Researcher: The surface the binder covers is a patch of strands and neighbouring loops, mostly hydrophobic, with a tryptophan on one loop and charged residues at the edge. The binder is a nanobody. These are the sequences at the outset.

Target, organic hydroperoxide resistance protein: MTEKAVYTAEAIATGDGRAGRVRTVDDGLVLDLALPPALGGSGRGSNPEELFAAGYAACFHNALRMVARRAKADVEGSQVTGRVTLLQEGWDFRLSVHLTVDVPGARLEEARKLAEEAHQACPYSKAIRGNVTVETELV

Starting binder: QVQLQESGGGLVQAGGSLRLSCVASGRVFSVYSNVWFRQAPGKERKFVAAIADGETKYAESVKGRFTISRDNAKNTVHLQMNSLKPEDTAVYYCHSEDLLLGRDYWGKGTQVTVSS

In silico complex, binder last:
Amino acid sequence: MTEKAVYTAEAIATGDGRAGRVRTVDDGLVLDLALPPALGGSGRGSNPEELFAAGYAACFHNALRMVARRAKADVEGSQVTGRVTLLQEGWDFRLSVHLTVDVPGARLEEARKLAEEAHQACPYSKAIRGNVTVETELV
Amino acid sequence: QVQLQESGGGLVQAGGSLRLSCVASGRVFSVYSNVWFRQAPGKERKFVAAIADGETKYAESVKGRFTISRDNAKNTVHLQMNSLKPEDTAVYYCHSEDLLLGRDYWGKGTQVTVSS
């Protein structure tokens, strides 16, 4: 049983770190980076926490739709909000994640089951399991 | 933009105490680390103590005698130096590093002289 590579994305970070720049090789994303004003930056740019949050929300939403389709559940109008928090302890930094899942076409108990199955299917969830605290809230 | 100003140095007899202060002007955020270094005449600058987010580290030569602390409300870092020895004689430098950007800042130093 052998995994098959199906897609590889590549990004390049340059300049002054969290005040620098990130681009994908194909220029699908070109972003200036800046610290948010709350951390003393200009706020005129993105940051690694936003990039992680956007990627995770997109990936989880896709996984949610996929598992819902298999269960013949209605996911019309669904959305996933990803909140990524940068945590500090001394010199160490870690992330935590809070996902808010809204499935208007499903009752709360059904939506919760779909979200649990989505975590088993989502590559982001698998990549960080056992390392990053992820809370999931149904609305 | 961040400027560091040390104070509290001076001449003290062995066994005495001094309290150094380092006041940062400009923005100081919880993601900064603060370090005290010292440089004796003719020697390299050496680490004394560090603090970040309440965690502290000390050089072996000062453990139990020196205490670093930070008052976030006043943007001030302190170094309480007790049981001073002639070997503690040095210029003490305040250092601050933005842990997210990796930019660092140095004060101009304050002289501590411990007489026998």
């Amino acid at each position: 049983m052998t995994e098959k590579a199906v897609y590889t994305a590549e990004a390049i970070a340059t300049g002054d770190g969290r005040a620098g720049r990130v681009r994908t090789v194909d220029d699908g994303l070109v972003l200036d980076l800046a610290l948010p004003p709350a951390l003393g930056g200009s706020g005129r740019g993105s940051n690694p926490e936003e990039l992680f949050a956007a990627g995770y929300a997109a990936c989880f939403h896709n996984a949610l739709r996929m598992v819902a389709r298999r269960a013949k559940a209605d996911v019309e109008g669904s959305q996933v909000t990803g909140r990524v928090t940068l945590l500090q302890e001394g010199w160490d930094f870690r992330l935590s994640v809070h996902l808010t899942v809204d499935v208007p076409g499903a009752r709360l108990e059904e939506a919760r089951k779909l979200a649990e199955e989505a975590h088993q299917a989502c590559p982001y969830s698998k990549a960080i399991r056992g390392n990053v605290t992820v809370e999931t809230e149904l609305v | 933009q961040v400027q560091l100003q040390e104070s509290g140095g001076g001449l003290v007899q062995a066994g005495g105490s001094l309290r150094l202060s380092c006041v940062a002007s400009g923005r100081v955020f919880s993601v900064y680390s603060n370090v005290w270094f010292r440089q004796a005449p003719g020697k390299e600058r050496k680490f004394v103590a560090a603090i970040a987010d309440g965690e502290t580290k000390y050089a072996e030569s000062v453990k139990g005698r020196f205490t670093i602390s930070r008052d976030n409300a006043k943007n001030t870092v302190h170094l309480q130096m007790n049981s001073l020895k002639p070997e503690d004689t040095a210029v003490y430098y305040c250092h601050s590093e933005d842990l997210l950007l990796g930019r660092d800042y140095w004060g101009k130093g304050t002289q501590v002289t411990v007489s026998s």

How does the starting binder sit on that patch?

Modeller: All three of its CDRs take part. In CDR1, the binder's R27 and F29 lie against the target's G40, F29 also meets L39, V31 meets F93, and S30 makes a backbone hydrogen bond to Q88. CDR2 gathers around the target's W91: the binder's A50, A52, E55 and K57 all touch it, as does S33 from CDR1, while D53 contacts Q88 and G90 and hydrogen-bonds to the backbone of G90. In CDR3, L99, L100 and L101 cover a hydrophobic stretch that includes L35, L86 and F93, and R103 forms a salt bridge with D16. All of this, contacts and outcomes alike, is computed from predicted complexes and how well their interfaces score; nothing has been measured.

Researcher: Step 1 makes two CDR1 substitutions, R27K/S33F. What happens?

Modeller: The modelled interface deteriorates sharply, so the working design stays as it was. R27 had rested on G40 and S33 on W91, but the variant no longer settles into a trustworthy placement, so no new contacts can be read. R27K keeps the positive charge, so lost charge cannot be the reason. The much larger phenylalanine may crowd W91, though the pair was only tested together.

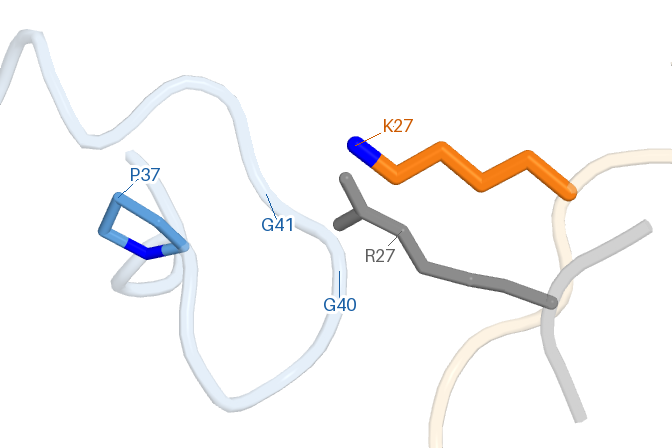
Close-up of R27K, with the old side chain in gray, the new one in orange and the target's P37, G40 and G41 in blue. The close-ups each come from a single predicted structure, whose polar contacts are dashed; a bond that most other predictions lack is treated as absent in the text.

Researcher: Step 2 takes F29W/A52Y, one substitution in CDR1 and one in CDR2.

Modeller: Strongly disfavored by the calculation, and the working design is unchanged. F29 had covered L39 and G40, while A52 sat against G90 and W91. Again the model finds no placement it can stand behind. Both new side chains are bigger than the old ones, so crowding is a plausible cause, but the two effects can't be separated.

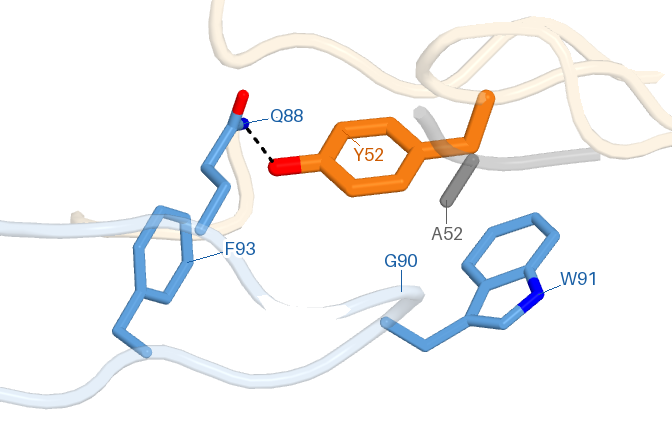
Close-up of A52Y, with the target's Q88, G90, W91 and F93.

Researcher: Step 3 is F29W/S30G/A52I. Does isoleucine at 52 behave differently from tyrosine?

Modeller: Not visibly: the modelled interaction becomes far weaker, and nothing is carried forward. The contacts of F29 with L39 and G40, of S30 with Q88, and of A52 with G90 and W91 can no longer be assigned with confidence. Isoleucine has no aromatic ring but is still larger than alanine, so limited room beside W91 remains a possible reason. With F29W present again, that is not proof.

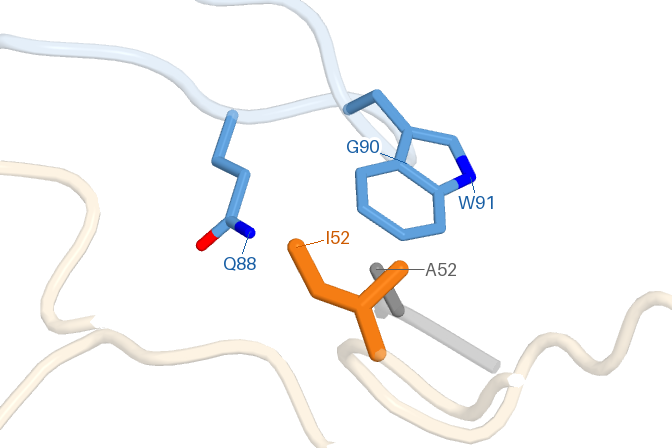
Close-up of A52I, with the target's Q88, G90 and W91.

Researcher: Step 4 pairs F29L in CDR1 with L100I in CDR3.

Modeller: The modelled interface deteriorates plainly, and the working design stands. This time the contacts can be read. L29 no longer holds steadily to L39 or G40. I100 keeps R18 and F93 but gives up L35 and L86. Isoleucine is as hydrophobic as leucine but shaped differently, which probably costs it part of this pocket. Each substitution loses contact, so the blame may be shared.

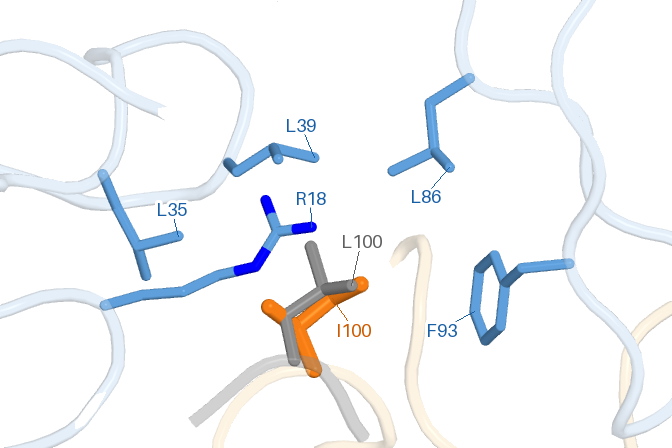
Close-up of L100I, with the target's R18, L35, L39, L86 and F93.

Researcher: Step 5 is Y32F/G102F, in CDR1 and CDR3.

Modeller: The calculation sees essentially no difference, so the working design is kept. Neither Y32 nor G102 has a steady contact with the target, and neither replacement gains one. Removing a hydroxyl at 32 and adding a ring at 102 seem to matter little because both positions lie away from the interface.

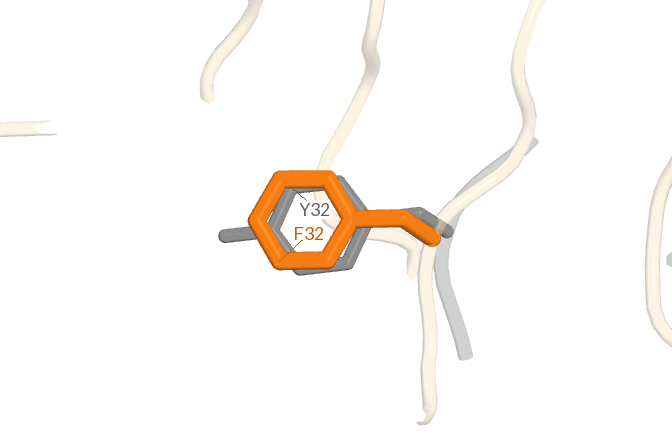
Close-up of Y32F, where no target residue is close enough to be drawn.

Researcher: Step 6 combines V31I/A52I/R103Y, so it touches every CDR.

Modeller: The modelled interaction is much weaker, and the working design does not change. Before, V31 met F93, A52 met G90 and W91, and R103 held its salt bridge with D16. None of these can be traced in the variant, whose placement is unreliable. Tyrosine carries no positive charge to pair with D16, a likely handicap, but the other two substitutions may contribute.

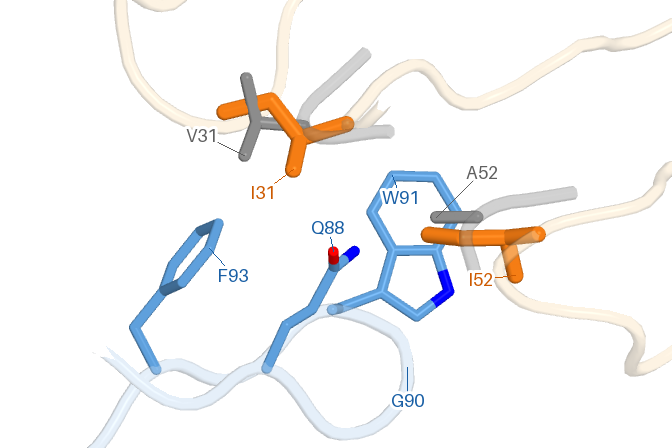
Close-up of A52I and V31I, with the target's Q88, G90, W91 and F93.

Researcher: Step 7 is A50I/D53S in CDR2 with L100W in CDR3.

Modeller: This is heavily disfavored by the calculation, and the working design remains. A50 had touched W91, D53 had contacted Q88 and G90 with a hydrogen bond to the backbone of G90, and L100 had filled the space among R18, L35, L86 and F93. The variant has no dependable placement. Tryptophan is considerably larger than leucine and may not fit there, but the contacts cannot rank the three changes.

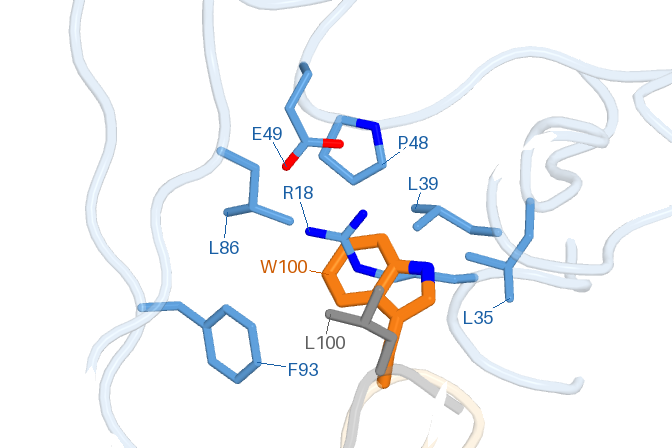
Close-up of L100W, the variant laid onto the earlier design's pose, with the target's R18, L35, L39, P48, E49, L86 and F93.

Researcher: Step 8 is F29Y/S30D in CDR1 and D98H in CDR3.

Modeller: The modelled interface improves, and all three substitutions are carried forward. Y29 keeps L39 and G40 and adds A38. D30 retains the backbone hydrogen bond to Q88. The clearest new contact is at 98: the aspartate had only grazed L35, whereas the histidine side chain hydrogen-bonds to the backbone of L39. That polar link may help, but the three came together, so none can claim the gain.

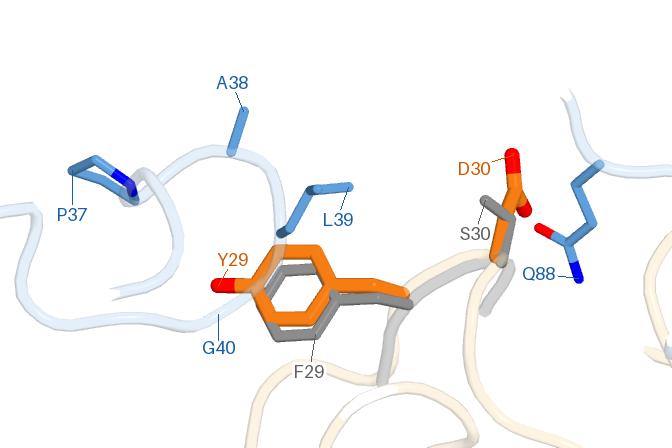
Close-up of F29Y and S30D, with the target's P37, A38, L39, G40 and Q88.

Researcher: Step 9 starts from that new working design and tries A52W/D53K/L101V.

Modeller: The modelled interface falls apart, and the working design holds. A52 had sat on G90 and W91, D53 had contacted Q88 and G90 and bonded to the latter's backbone, and L101 had covered R18 and L35. No confident placement replaces them. D53K swaps a negative charge for a positive one, which probably spoils the contact at G90. A52W and L101V could be just as harmful.

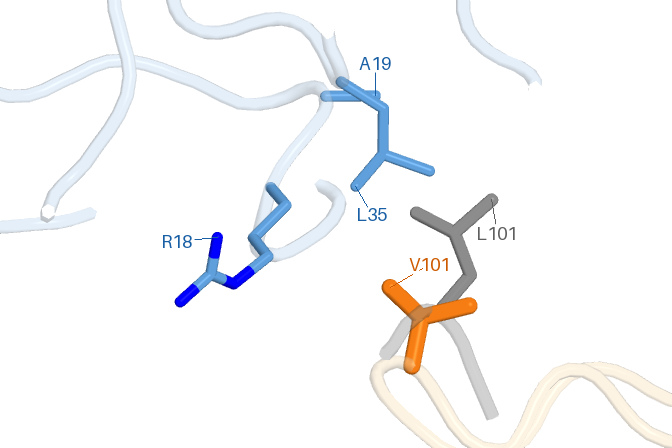
Close-up of L101V, with the target's R18, A19 and L35.

Researcher: Step 10 is Y29G/S33F/E55T.

Modeller: A large loss in the modelled interaction, so none of it is kept. G29 has no side chain with which to reach A38, L39 or G40, and those contacts vanish. T55 still touches W91 but not G90. F33, notably, still lies against W91. Lost side-chain contact at 29 and 55 is a reasonable explanation, yet S33F may also do harm that the contacts don't reveal.

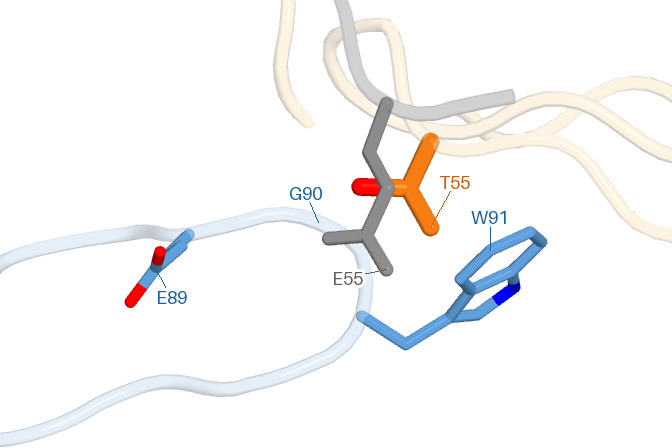
Close-up of E55T, with the target's E89, G90 and W91.

Researcher: Step 11 reshuffles hydrophobic residues: V31L/L99V/L101I.

Modeller: The modelled interface is plainly worse, and the working design stays put. L31 keeps F93 and even gains L39, and I101 still covers R18 and L35. V99, however, keeps F93 but loses W91, as a shorter side chain might. Elsewhere, Y29 lets go of A38 and L39, and E55 of W91. The gain at 31 does not make up for the losses, and no single substitution can be blamed.

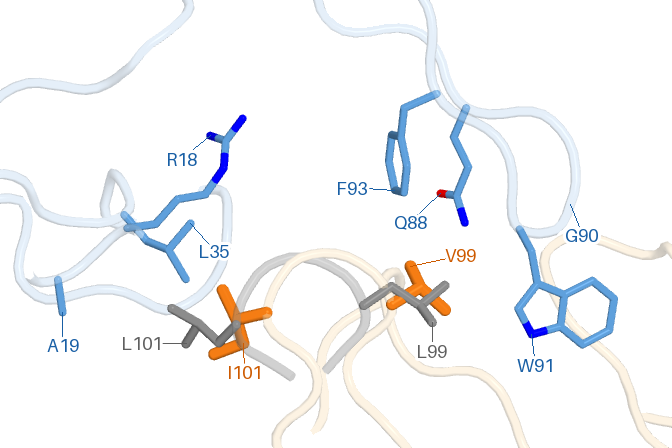
Close-up of L99V and L101I, with the target's R18, A19, L35, Q88, G90, W91 and F93.

Researcher: Step 12 is V28G/D30S, both in CDR1. The second returns position 30 to its original serine.

Modeller: It is favored by the calculation, and both substitutions join the working design. V28 had no steady contact; G28 forms a backbone-to-backbone hydrogen bond with A38. R27 now rests on P37. There is a price: S30 only brushes Q88, where D30 had a backbone hydrogen bond, and Y29 loses A38, L39 and G40. Small, flexible glycine may let the loop settle differently, but the contacts alone don't show why the trade pays off.

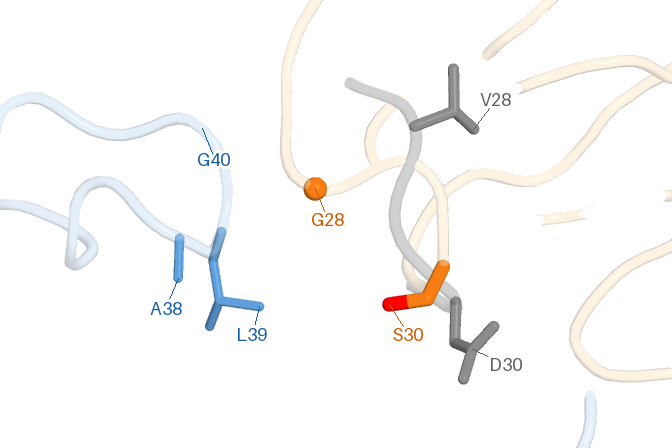
Close-up of V28G and D30S, the old binder laid onto the new pose, with the target's A38, L39 and G40.

Researcher: Step 13, from this updated working design, is Y32M/G54K.

Modeller: The prediction barely moves, so there is no reason to replace the working design. Y32 in CDR1 and G54 in CDR2 have no steady contact with the target, and neither do M32 and K54. Even the added positive charge at 54 makes no visible difference, presumably because it meets nothing on the target.

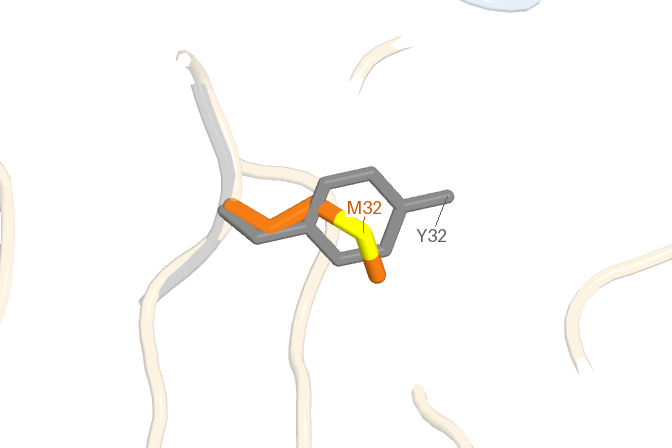
Close-up of Y32M, where no target residue is close enough to be drawn.

Researcher: Step 14 repeats that pair and adds one more: Y29F/Y32M/G54K.

Modeller: Again the modelled interaction is about level, and the working design is retained. Compared with step 13, the only extra change is Y29F, so that substitution looks neutral in this setting. It fits the contacts: since V28G/D30S, residue 29 no longer holds steadily to the target, and losing the tyrosine's hydroxyl costs nothing visible.

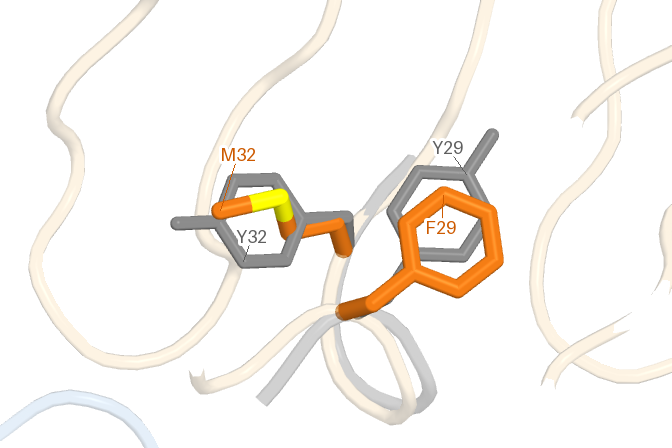
Close-up of Y29F and Y32M, where no target residue is close enough to be drawn.

Researcher: Step 15 is S30N/L99I/R103F.

Modeller: The modelled interface deteriorates badly, and the working design is untouched. I99 still covers W91 and F93, and N30 lightly touches A38, L39 and Q88. F103, by contrast, has no steady contact where R103 had its salt bridge with D16. R27 also loses P37, and L100 loses R18 and L86. An uncharged ring cannot replace that salt bridge, a likely part of the damage, though not a proven sole cause.

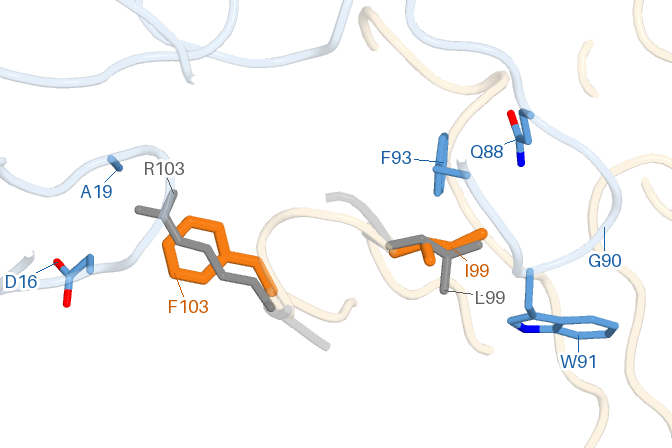
Close-up of L99I and R103F, with the target's D16, A19, Q88, G90, W91 and F93.

Researcher: Step 16 is S33R/I51S/L99T.

Modeller: Strongly disfavored by the calculation, leaving the working design in place. S33 had rested on W91, I51 had just reached it, and L99 had covered W91 and F93. The variant gives no confident placement. Two hydrophobic side chains become polar and a small serine becomes a long, charged arginine, which probably suits the surroundings of W91 poorly. Which change matters most is unknown.

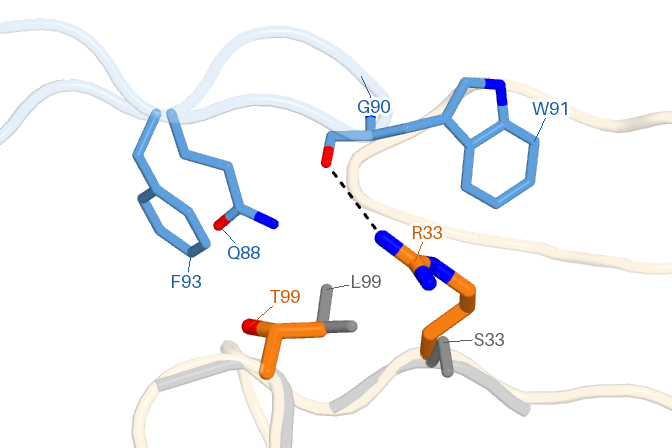
Close-up of L99T and S33R, with the target's Q88, G90, W91 and F93.

Researcher: Which sequence stands at the end, and how does it compare with the starting one?

Modeller: The best is the working design from step 12, which differs from the start by V28G/F29Y/D98H. Its modelled interface is far stronger than the starting one, and its placement is predicted with confidence.

Final binder: QVQLQESGGGLVQAGGSLRLSCVASGRGYSVYSNVWFRQAPGKERKFVAAIADGETKYAESVKGRFTISRDNAKNTVHLQMNSLKPEDTAVYYCHSEHLLLGRDYWGKGTQVTVSS

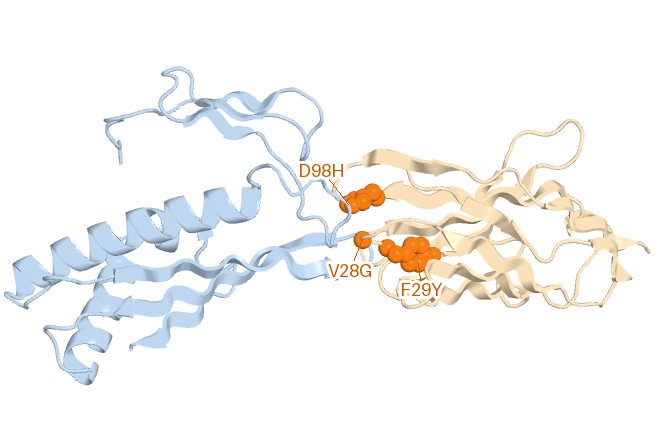
The whole final complex, with the target in pale blue, the binder in pale orange and the side chains that differ from the start as orange spheres.

Researcher: What does this target want from a binder?

Modeller: The predictions favor a compact, mixed surface around the target's W91. Small residues belong at binder positions 33, 50 and 52: every larger replacement tried there came with a large loss, though always alongside other changes. Acidic residues suit 53 and 55, where D53 bonds to the backbone of G90 and E55 touches G90 and W91.

In CDR3, keep leucine at 99, 100 and 101, facing W91, F93, L35, L86 and the side of R18. Similar hydrophobic residues kept some of those contacts, yet no variant carrying one did better. Keep arginine at 103 for D16; both aromatic replacements there accompanied large losses. Histidine at 98 and glycine at 28 each add a hydrogen bond to the 38–39 loop, and both arrived in steps that improved the prediction, though neither was tested alone.

V31 and R27 are best left as they are, on similarly shared evidence. Position 29 depends on its surroundings: tyrosine and phenylalanine come out level in the final setting, while tryptophan, leucine and glycine appeared only in losing combinations. Positions 32, 54 and 102 touch nothing, and the changes tried there made little difference. What to avoid, then, is bulk beside W91, a lost or reversed charge at 53 or 103, and trimming the CDR3 leucines. Whether the binder truly holds this target remains to be measured.